Nanobody edits against a YgiT-type zinc finger protein

The target is a YgiT-type zinc finger protein from Bacillaceae, possibly a single domain of it.

Target sequence: MAAVKERTPTMVQCPCSCGSEMKQTVGTVVHKINGKQIKLHNIPHYECSDCGTIEYNIKQVKVTPLLRYALRHDLNEVDYIDFQKNH

Starting nanobody, numbered sequentially: QVQLQESGGGLVQAGGSLRLSCAASGTTSRIAEMGWYRQAPGKEREFVATITRSRRAKYADSVKGRFTISRDNAKNTVYLQMNSLKPEDTAVYYCAVRPLGYVSPGGGMHYWGQGTQVTVSS

A model of the two together, with the target as the first chain:
């Protein structure tokens, strides 16, 4: 009997006033911190196809530790899958 | 890497009209927001208008009813129709965009054009 795992929603409501739903996807997200762009590759996130708002499910994705790691090591890009393997 | 090229600026008499265009090129990523900002001499740059992919527009109070923003998603081009122009509209107008996949914590834009001069004489 396979264990039942809690599903991450495939759609969530956009927190802005656009009225659209945000779709779950995996891909590259670009953050701008202190004028520097940091690319996060292969990271699960939600994206509004209209206004472009991006949200993370904090129960699924450790985005803050990943960004801290990139800043600490002066990296312009990090891969989320690789980060998980080493942490 | 997105390059922005504004066009359509110039000198016009008060009460006149101008249409600004801005084409985005480079990265083929879809663009979430496009907009226009302006800066008059001695003043800070101010918001004029933005438009989403579904063409939902927002305007500064100072231009509502006179300016209309629009976009052509196939050409990655944004337009600003400026009617009933006033000397107070004199400024350098900047095109700006935020591609999909870019986080916008303060609602800011990520790529900016070089600007086009609009001068409204009385």
């Amino acid at each position: 009997m396979a264990a039942v795992k809690e599903r991450t929603p495939t759609m969530v409501q956009c927190p802005c006033s656009c009225g659209s739903e945000m779709k779950q996807t995996v891909g590259t997200v670009v953050h701008k911190i202190n004028g520097k762009q940091i690319k996060l590759h292969n990271i699960p996130h939600y994206e509004c196809s209209d206004c472009g708002t991006i949200e993370y499910n904090i129960k699924q994705v450790k985005v803050t530790p990943l960004l801290r790691y990139a800043l600490r090591h002066d990296l312009n890009e990090v891969d989320y899958i690789d980060f998980q393997k080493n942490h | 890497q997105v390059q922005l090229q504004e066009s359509g600026g110039g000198l016009v008499q008060a009460g006149g009209s101008l249409r600004l265009s801005c084409a985005a090129s480079g990265t083929t990523s879809r663009i979430a927001e496009m907009g226009w900002y302006r800066q008059a001499p001695g003043k800070e740059r101010e918001f004029v208008a933005t438009i989403t992919r579904s063409r939902r527009a927002k305007y500064a109070d100072s231009v509502k009813g006179r300016f209309t923003i629009s976009r052509d998603n196939a050409k990655n081009t944004v337009y600003l129709q400026m009617n009933s122009l006033k000397p107070e509209d004199t400024a350098v107008y900047y095109c700006a965009v935020r591609p999909l996949g870019y986080v916008s914590p303060g609602g800011g834009m990520h790529y900016w054009g070089q600007g086009t001069q609009v001068t409204v004489s009385s």

All structures and effects on binding described here are inferred by computation, not observed in experiments.

Trial 1 makes the edit G101V in the binder's CDR3, and the variant is predicted to bind far worse. The backbone of G101 hydrogen-bonds to the target's V30 backbone and to E47. With valine, the complex cannot be placed reliably, so its contacts are unknown. A side chain that branches next to the backbone may be incompatible with this close approach.

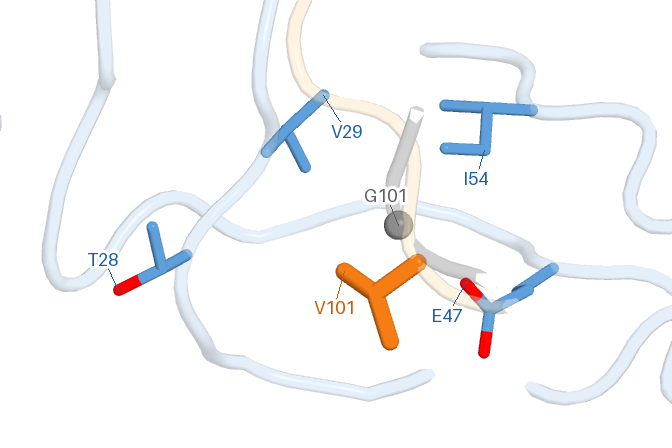
G101V near target T28, V29, E47 and I54, with the variant laid onto the earlier pose and the old side chain gray, the new one orange and target residues blue. Dashes in these pictures mark polar contacts in a single prediction; only those that persist from model to model count as bonds in the text.

In trial 2, H110S in CDR3 is expected to enhance affinity. The histidine rests against target K32, whereas the serine hydrogen-bonds to that residue through its backbone. Binder V103 also gains a backbone pairing with K32, and binder Y111 a hydrogen bond to target Q37. The smaller side chain may let the loop settle along the target strand. This variant becomes the baseline.

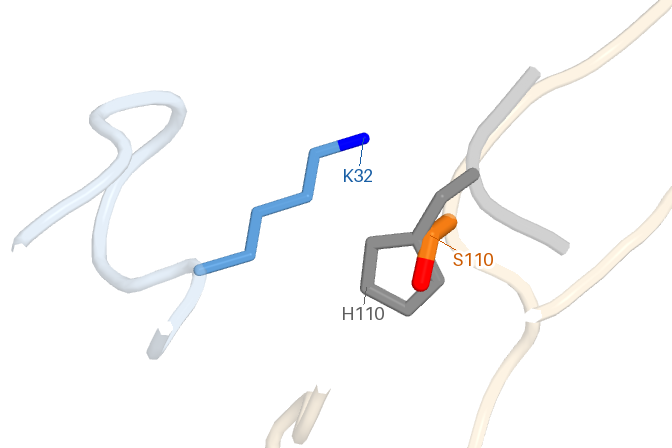
H110S beside target K32.

Trial 3 combines P99L and Y102F, both in CDR3, and gives a better predicted binder. P99 has no stable target contact, and leucine only grazes target G52. At position 102, tyrosine lies against target V30, while phenylalanine also reaches K32 and Q37. Broader packing or release of the proline's backbone constraint could contribute, but the effects cannot be separated. Both edits join H110S in the baseline.

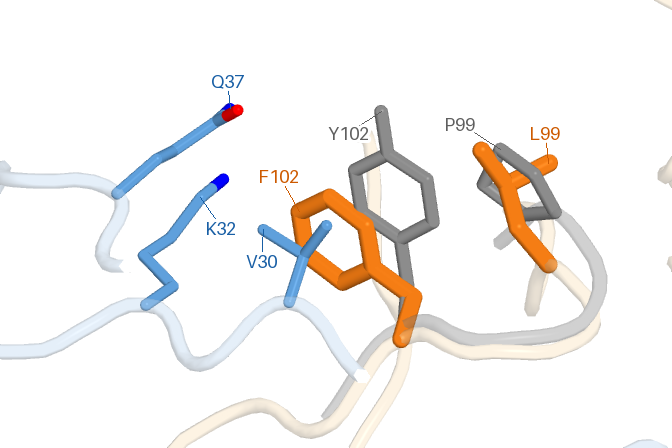
Y102F and P99L, with target V30, K32 and Q37.

Trial 4 tests K58H in CDR2, which leaves predicted binding about the same. The lysine's hydrogen bond to target S17 gives way to simple contact between the histidine and that serine. This particular bond therefore seems dispensable, and the baseline keeps K58.

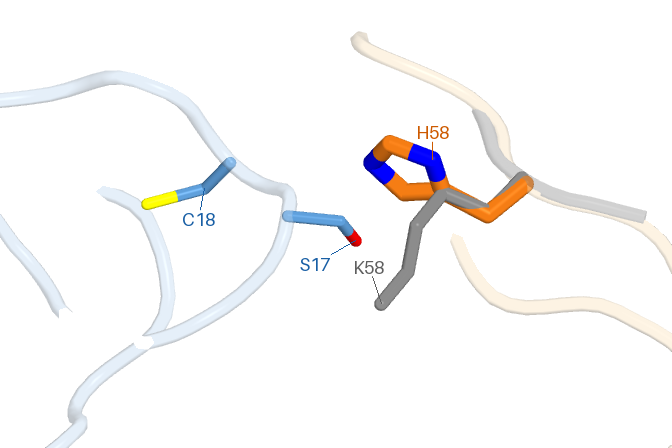
K58H near target S17 and C18.

E33L, the CDR1 edit of trial 5, is expected neither to help nor to hurt. Glutamate and leucine both sit against target C51, suggesting that this contact does not depend on charge. Binder R56 gains contact with target G19 and binder R98 a hydrogen bond to target T53, without evident benefit. The edit is not kept.

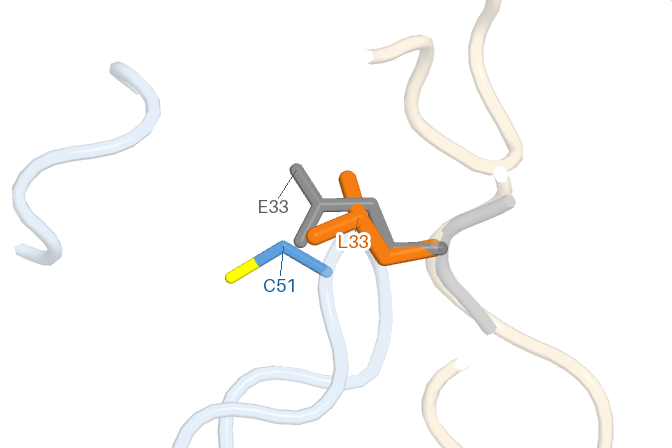
E33L beside target C51.

Trial 6 applies G101V to the current baseline, and the calculation strongly disfavors it. Valine only brushes target T28, V29, V30, E47 and I54, and the glycine's backbone hydrogen bonds to V30 and E47 are gone. This supports the idea that valine keeps the loop from seating against the strand.

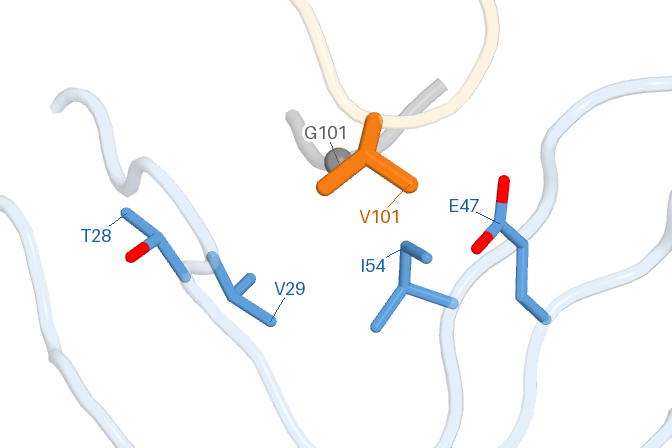
G101V among target T28, V29, E47 and I54.

In trial 7, the CDR3 edit R98Y is expected to reduce affinity sharply. Arginine and tyrosine both lie against target G52, and binder R56 gains contact with target C18, so the contacts do not explain the loss. The arginine's charge or flexibility may matter near the target's acidic residues. R98 stays.

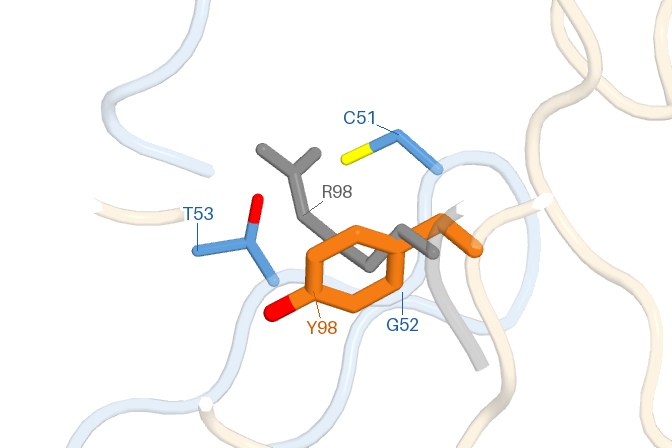
R98Y near target C51, G52 and T53.

Trial 8 introduces G101R, with essentially no change in predicted affinity. Arginine preserves the backbone pairing with target V30 and replaces the backbone hydrogen bond to E47 with a salt bridge, while binder L100 loses its contact with E47. The position can thus accept a large side chain, perhaps because this one is unbranched near the backbone and finds an opposite charge. The baseline retains glycine.

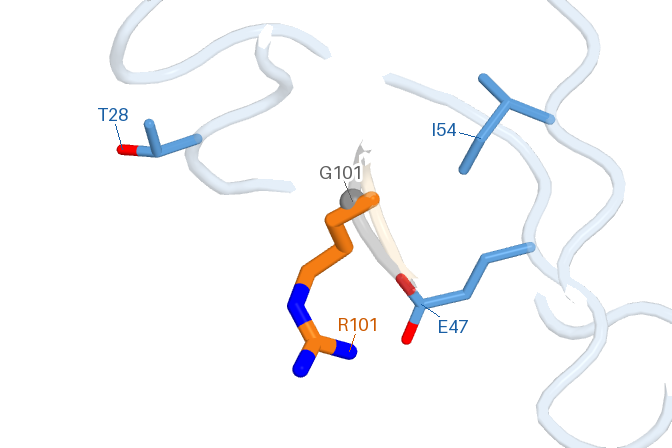
G101R with target T28, E47 and I54.

Trial 9 pairs A32N in CDR1 with T52H in CDR2, producing a much poorer predicted binder. In the baseline, both binder residues touch target C51, and T52 also contacts and hydrogen-bonds to target D50. The variant yields no dependable model of the complex. Larger side chains may crowd this target loop, although neither edit can be blamed individually. Both are dropped.

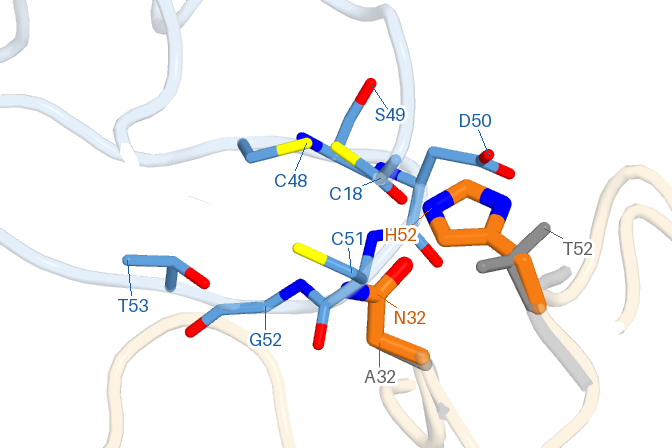
T52H and A32N, laid onto the earlier pose, near target C18 and the segment from C48 to T53.

Trial 10 makes V103T and P105Y in CDR3, which together are expected to hurt binding. Threonine keeps the valine's backbone bonds to target V30 and K32 and its contact with H31, but loses I54. Tyrosine exchanges the proline's packing against K32 for a backbone pairing with it. A polar group may suit the hydrophobic I54 poorly, but the trial does not isolate that effect. Neither edit is retained.

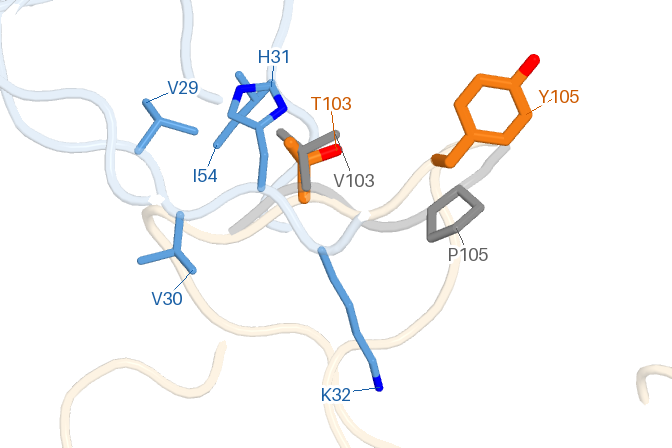
V103T and P105Y, with target V29, V30, H31, K32 and I54.

In trial 11, F102V is predicted to bind about as well as the baseline. The smaller valine still touches target K32 but no longer reaches V30 or Q37, and binder R56 gains contact with target C18. The ring's wider reach appears to be unnecessary, though the baseline keeps F102.

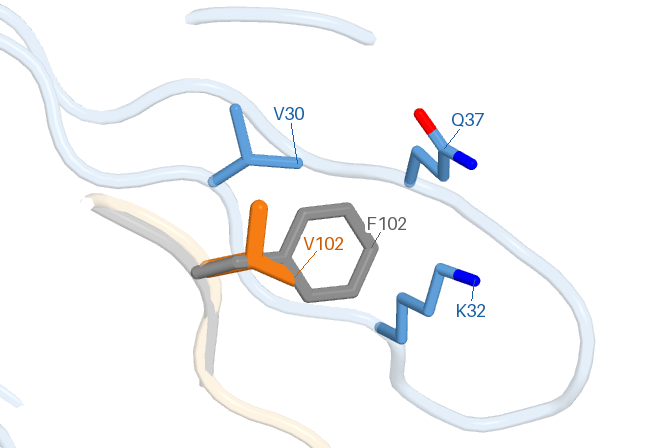
F102V near target V30, K32 and Q37.

The calculation is indifferent to F102E, the edit of trial 12. A salt bridge to target K32 replaces the ring's packing against V30, K32 and Q37. In CDR2, binder T52 gains contact with target C18, R56 with G19, and K58 hydrogen-bonds to the target's S17 backbone. These gains may offset the lost packing, and the baseline is unchanged.

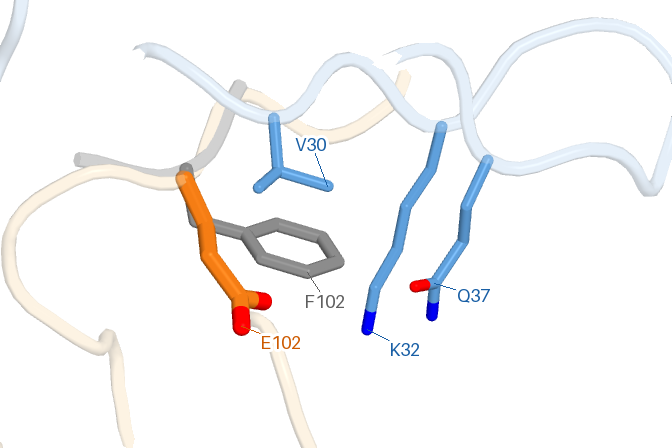
F102E with target V30, K32 and Q37.

Trial 13 makes S104I in CDR3, and this variant is predicted to bind worse. Serine has only marginal contact with target K32, whereas isoleucine sits against it. The added contact does not account for the decline, which may instead reflect a loop shape that prefers a small residue. Serine is retained.

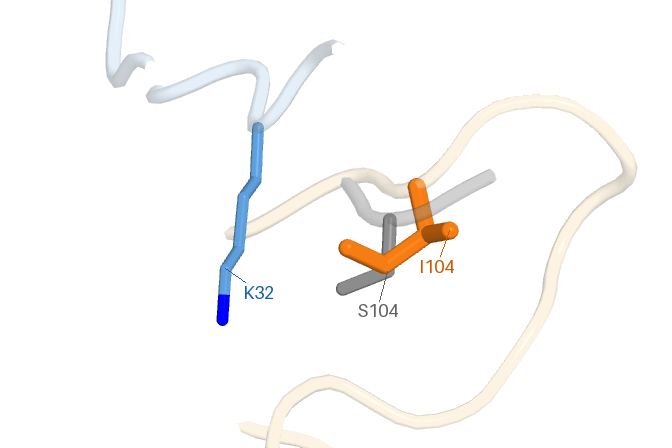
S104I beside target K32.

F102I, in trial 14, has no appreciable effect on predicted binding. Like valine, isoleucine keeps the contact with target K32 and gives up V30 and Q37, while binder K58 gains packing against target S17. The position again appears permissive, and the edit is not adopted.

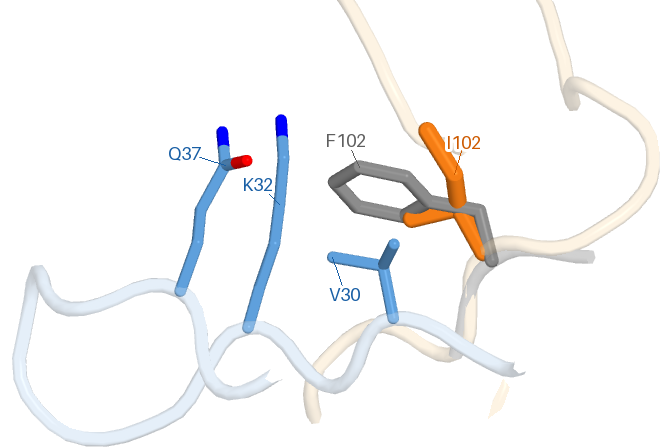
F102I near target V30, K32 and Q37.

Trial 15 tests P105D, which is neither favored nor disfavored by the calculation. Where proline rests against target K32, aspartate forms a backbone pairing with it, touches target I33 and hydrogen-bonds to the backbone of target N34. The new bonds may only repay the cost of removing water from a charged group and loosening the loop. P105 remains.

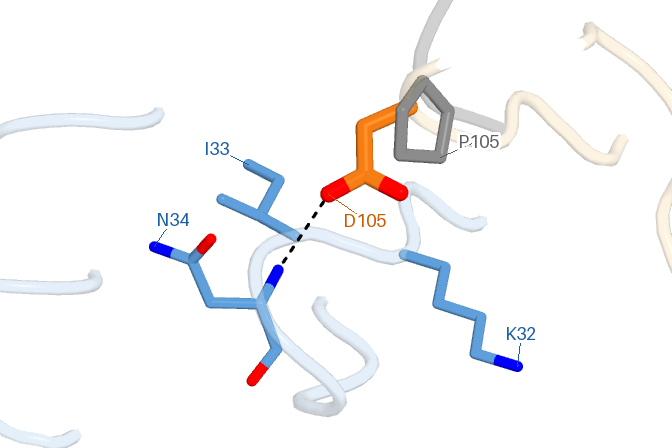
P105D with target K32, I33 and N34.

In trial 16, G101F is expected to hurt binding severely. Phenylalanine contacts target I54, but the backbone hydrogen bonds to target V30 and E47 disappear, as does the contact between binder L100 and E47. Unlike arginine, the rigid, uncharged ring seems to displace the loop, and its hydrophobic contact does not compensate. Glycine is kept.

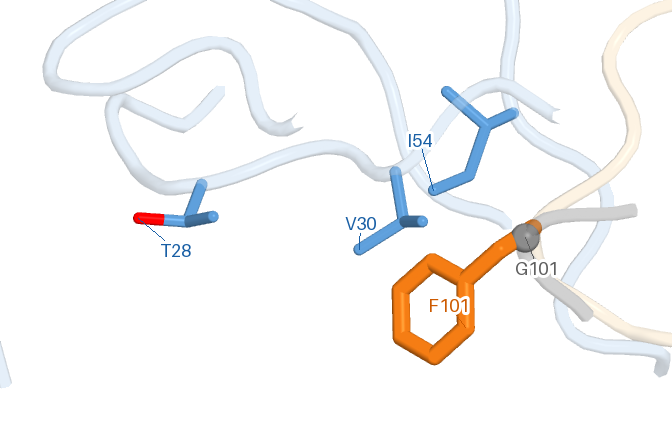
G101F near target T28, V30 and I54, with the old binder laid onto the new pose.

Trial 17 introduces S104E and gives a poorer predicted binder. Glutamate turns the serine's slight contact with target K32 into packing and a salt bridge. Binder R56 gains contact with target C18, while binder F102 loses target Q37. As with isoleucine, closer contact with K32 accompanies a predicted loss, suggesting that added bulk here costs more than it returns. The edit is discarded.

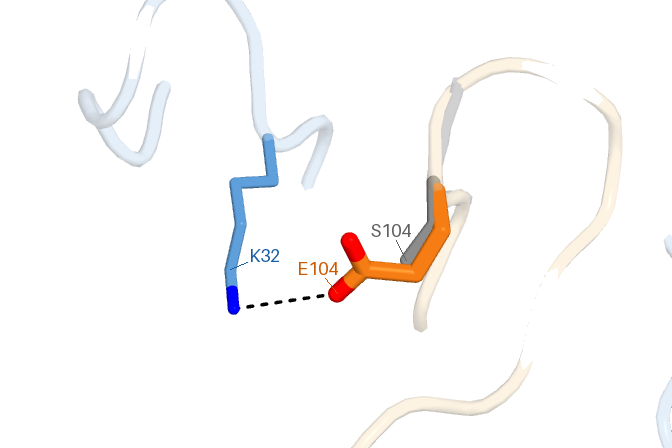
S104E beside target K32.

The best design overall is the baseline from trial 3, carrying P99L, Y102F and H110S. It is predicted to bind far better than the starting nanobody, and its interface is modelled with confidence.

Final sequence: QVQLQESGGGLVQAGGSLRLSCAASGTTSRIAEMGWYRQAPGKEREFVATITRSRRAKYADSVKGRFTISRDNAKNTVYLQMNSLKPEDTAVYYCAVRLLGFVSPGGGMSYWGQGTQVTVSS

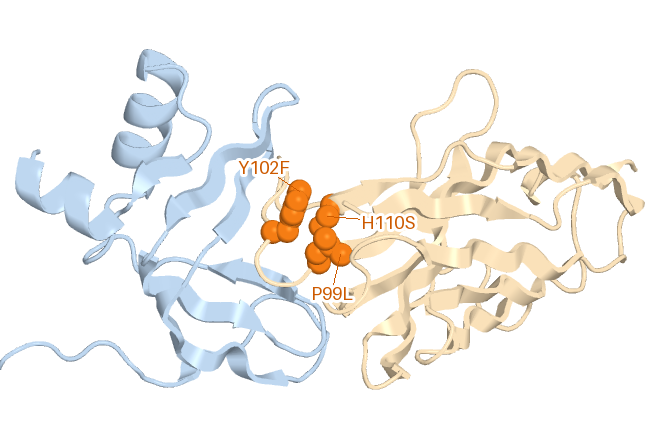
The final complex, with the target pale blue, the binder pale orange and the side chains that differ from the start as orange spheres.

The predictions favor a binder whose CDR3 pairs with the target strand from V30 to K32 through the backbones of positions 101 and 103. Glycine suits position 101, and arginine is tolerated with a salt bridge to target E47. Valine at 103 supplies hydrophobic contact with target H31 and I54, although its replacement is tested only alongside another edit. Serine is preferred to histidine at 110 and to larger residues at 104. Leucine at 99 and phenylalanine at 102 are favored as a pair, but 102 also accepts aliphatic or acidic side chains that reach target K32.

Around target D50, C51 and G52, the favored design uses hydrogen bonds from binder T52, R53 and S54 to D50, small side chains at binder positions 32 and 52, and arginine at 98. Binder positions 33, 58 and 105 tolerate the single edits tried. The calculations argue against valine or phenylalanine at 101, tyrosine at 98, isoleucine or glutamate at 104, and the pairs A32N with T52H and V103T with P105Y. They favor preserving the backbone pairing over adding side-chain contacts, since even a new salt bridge need not improve predicted affinity.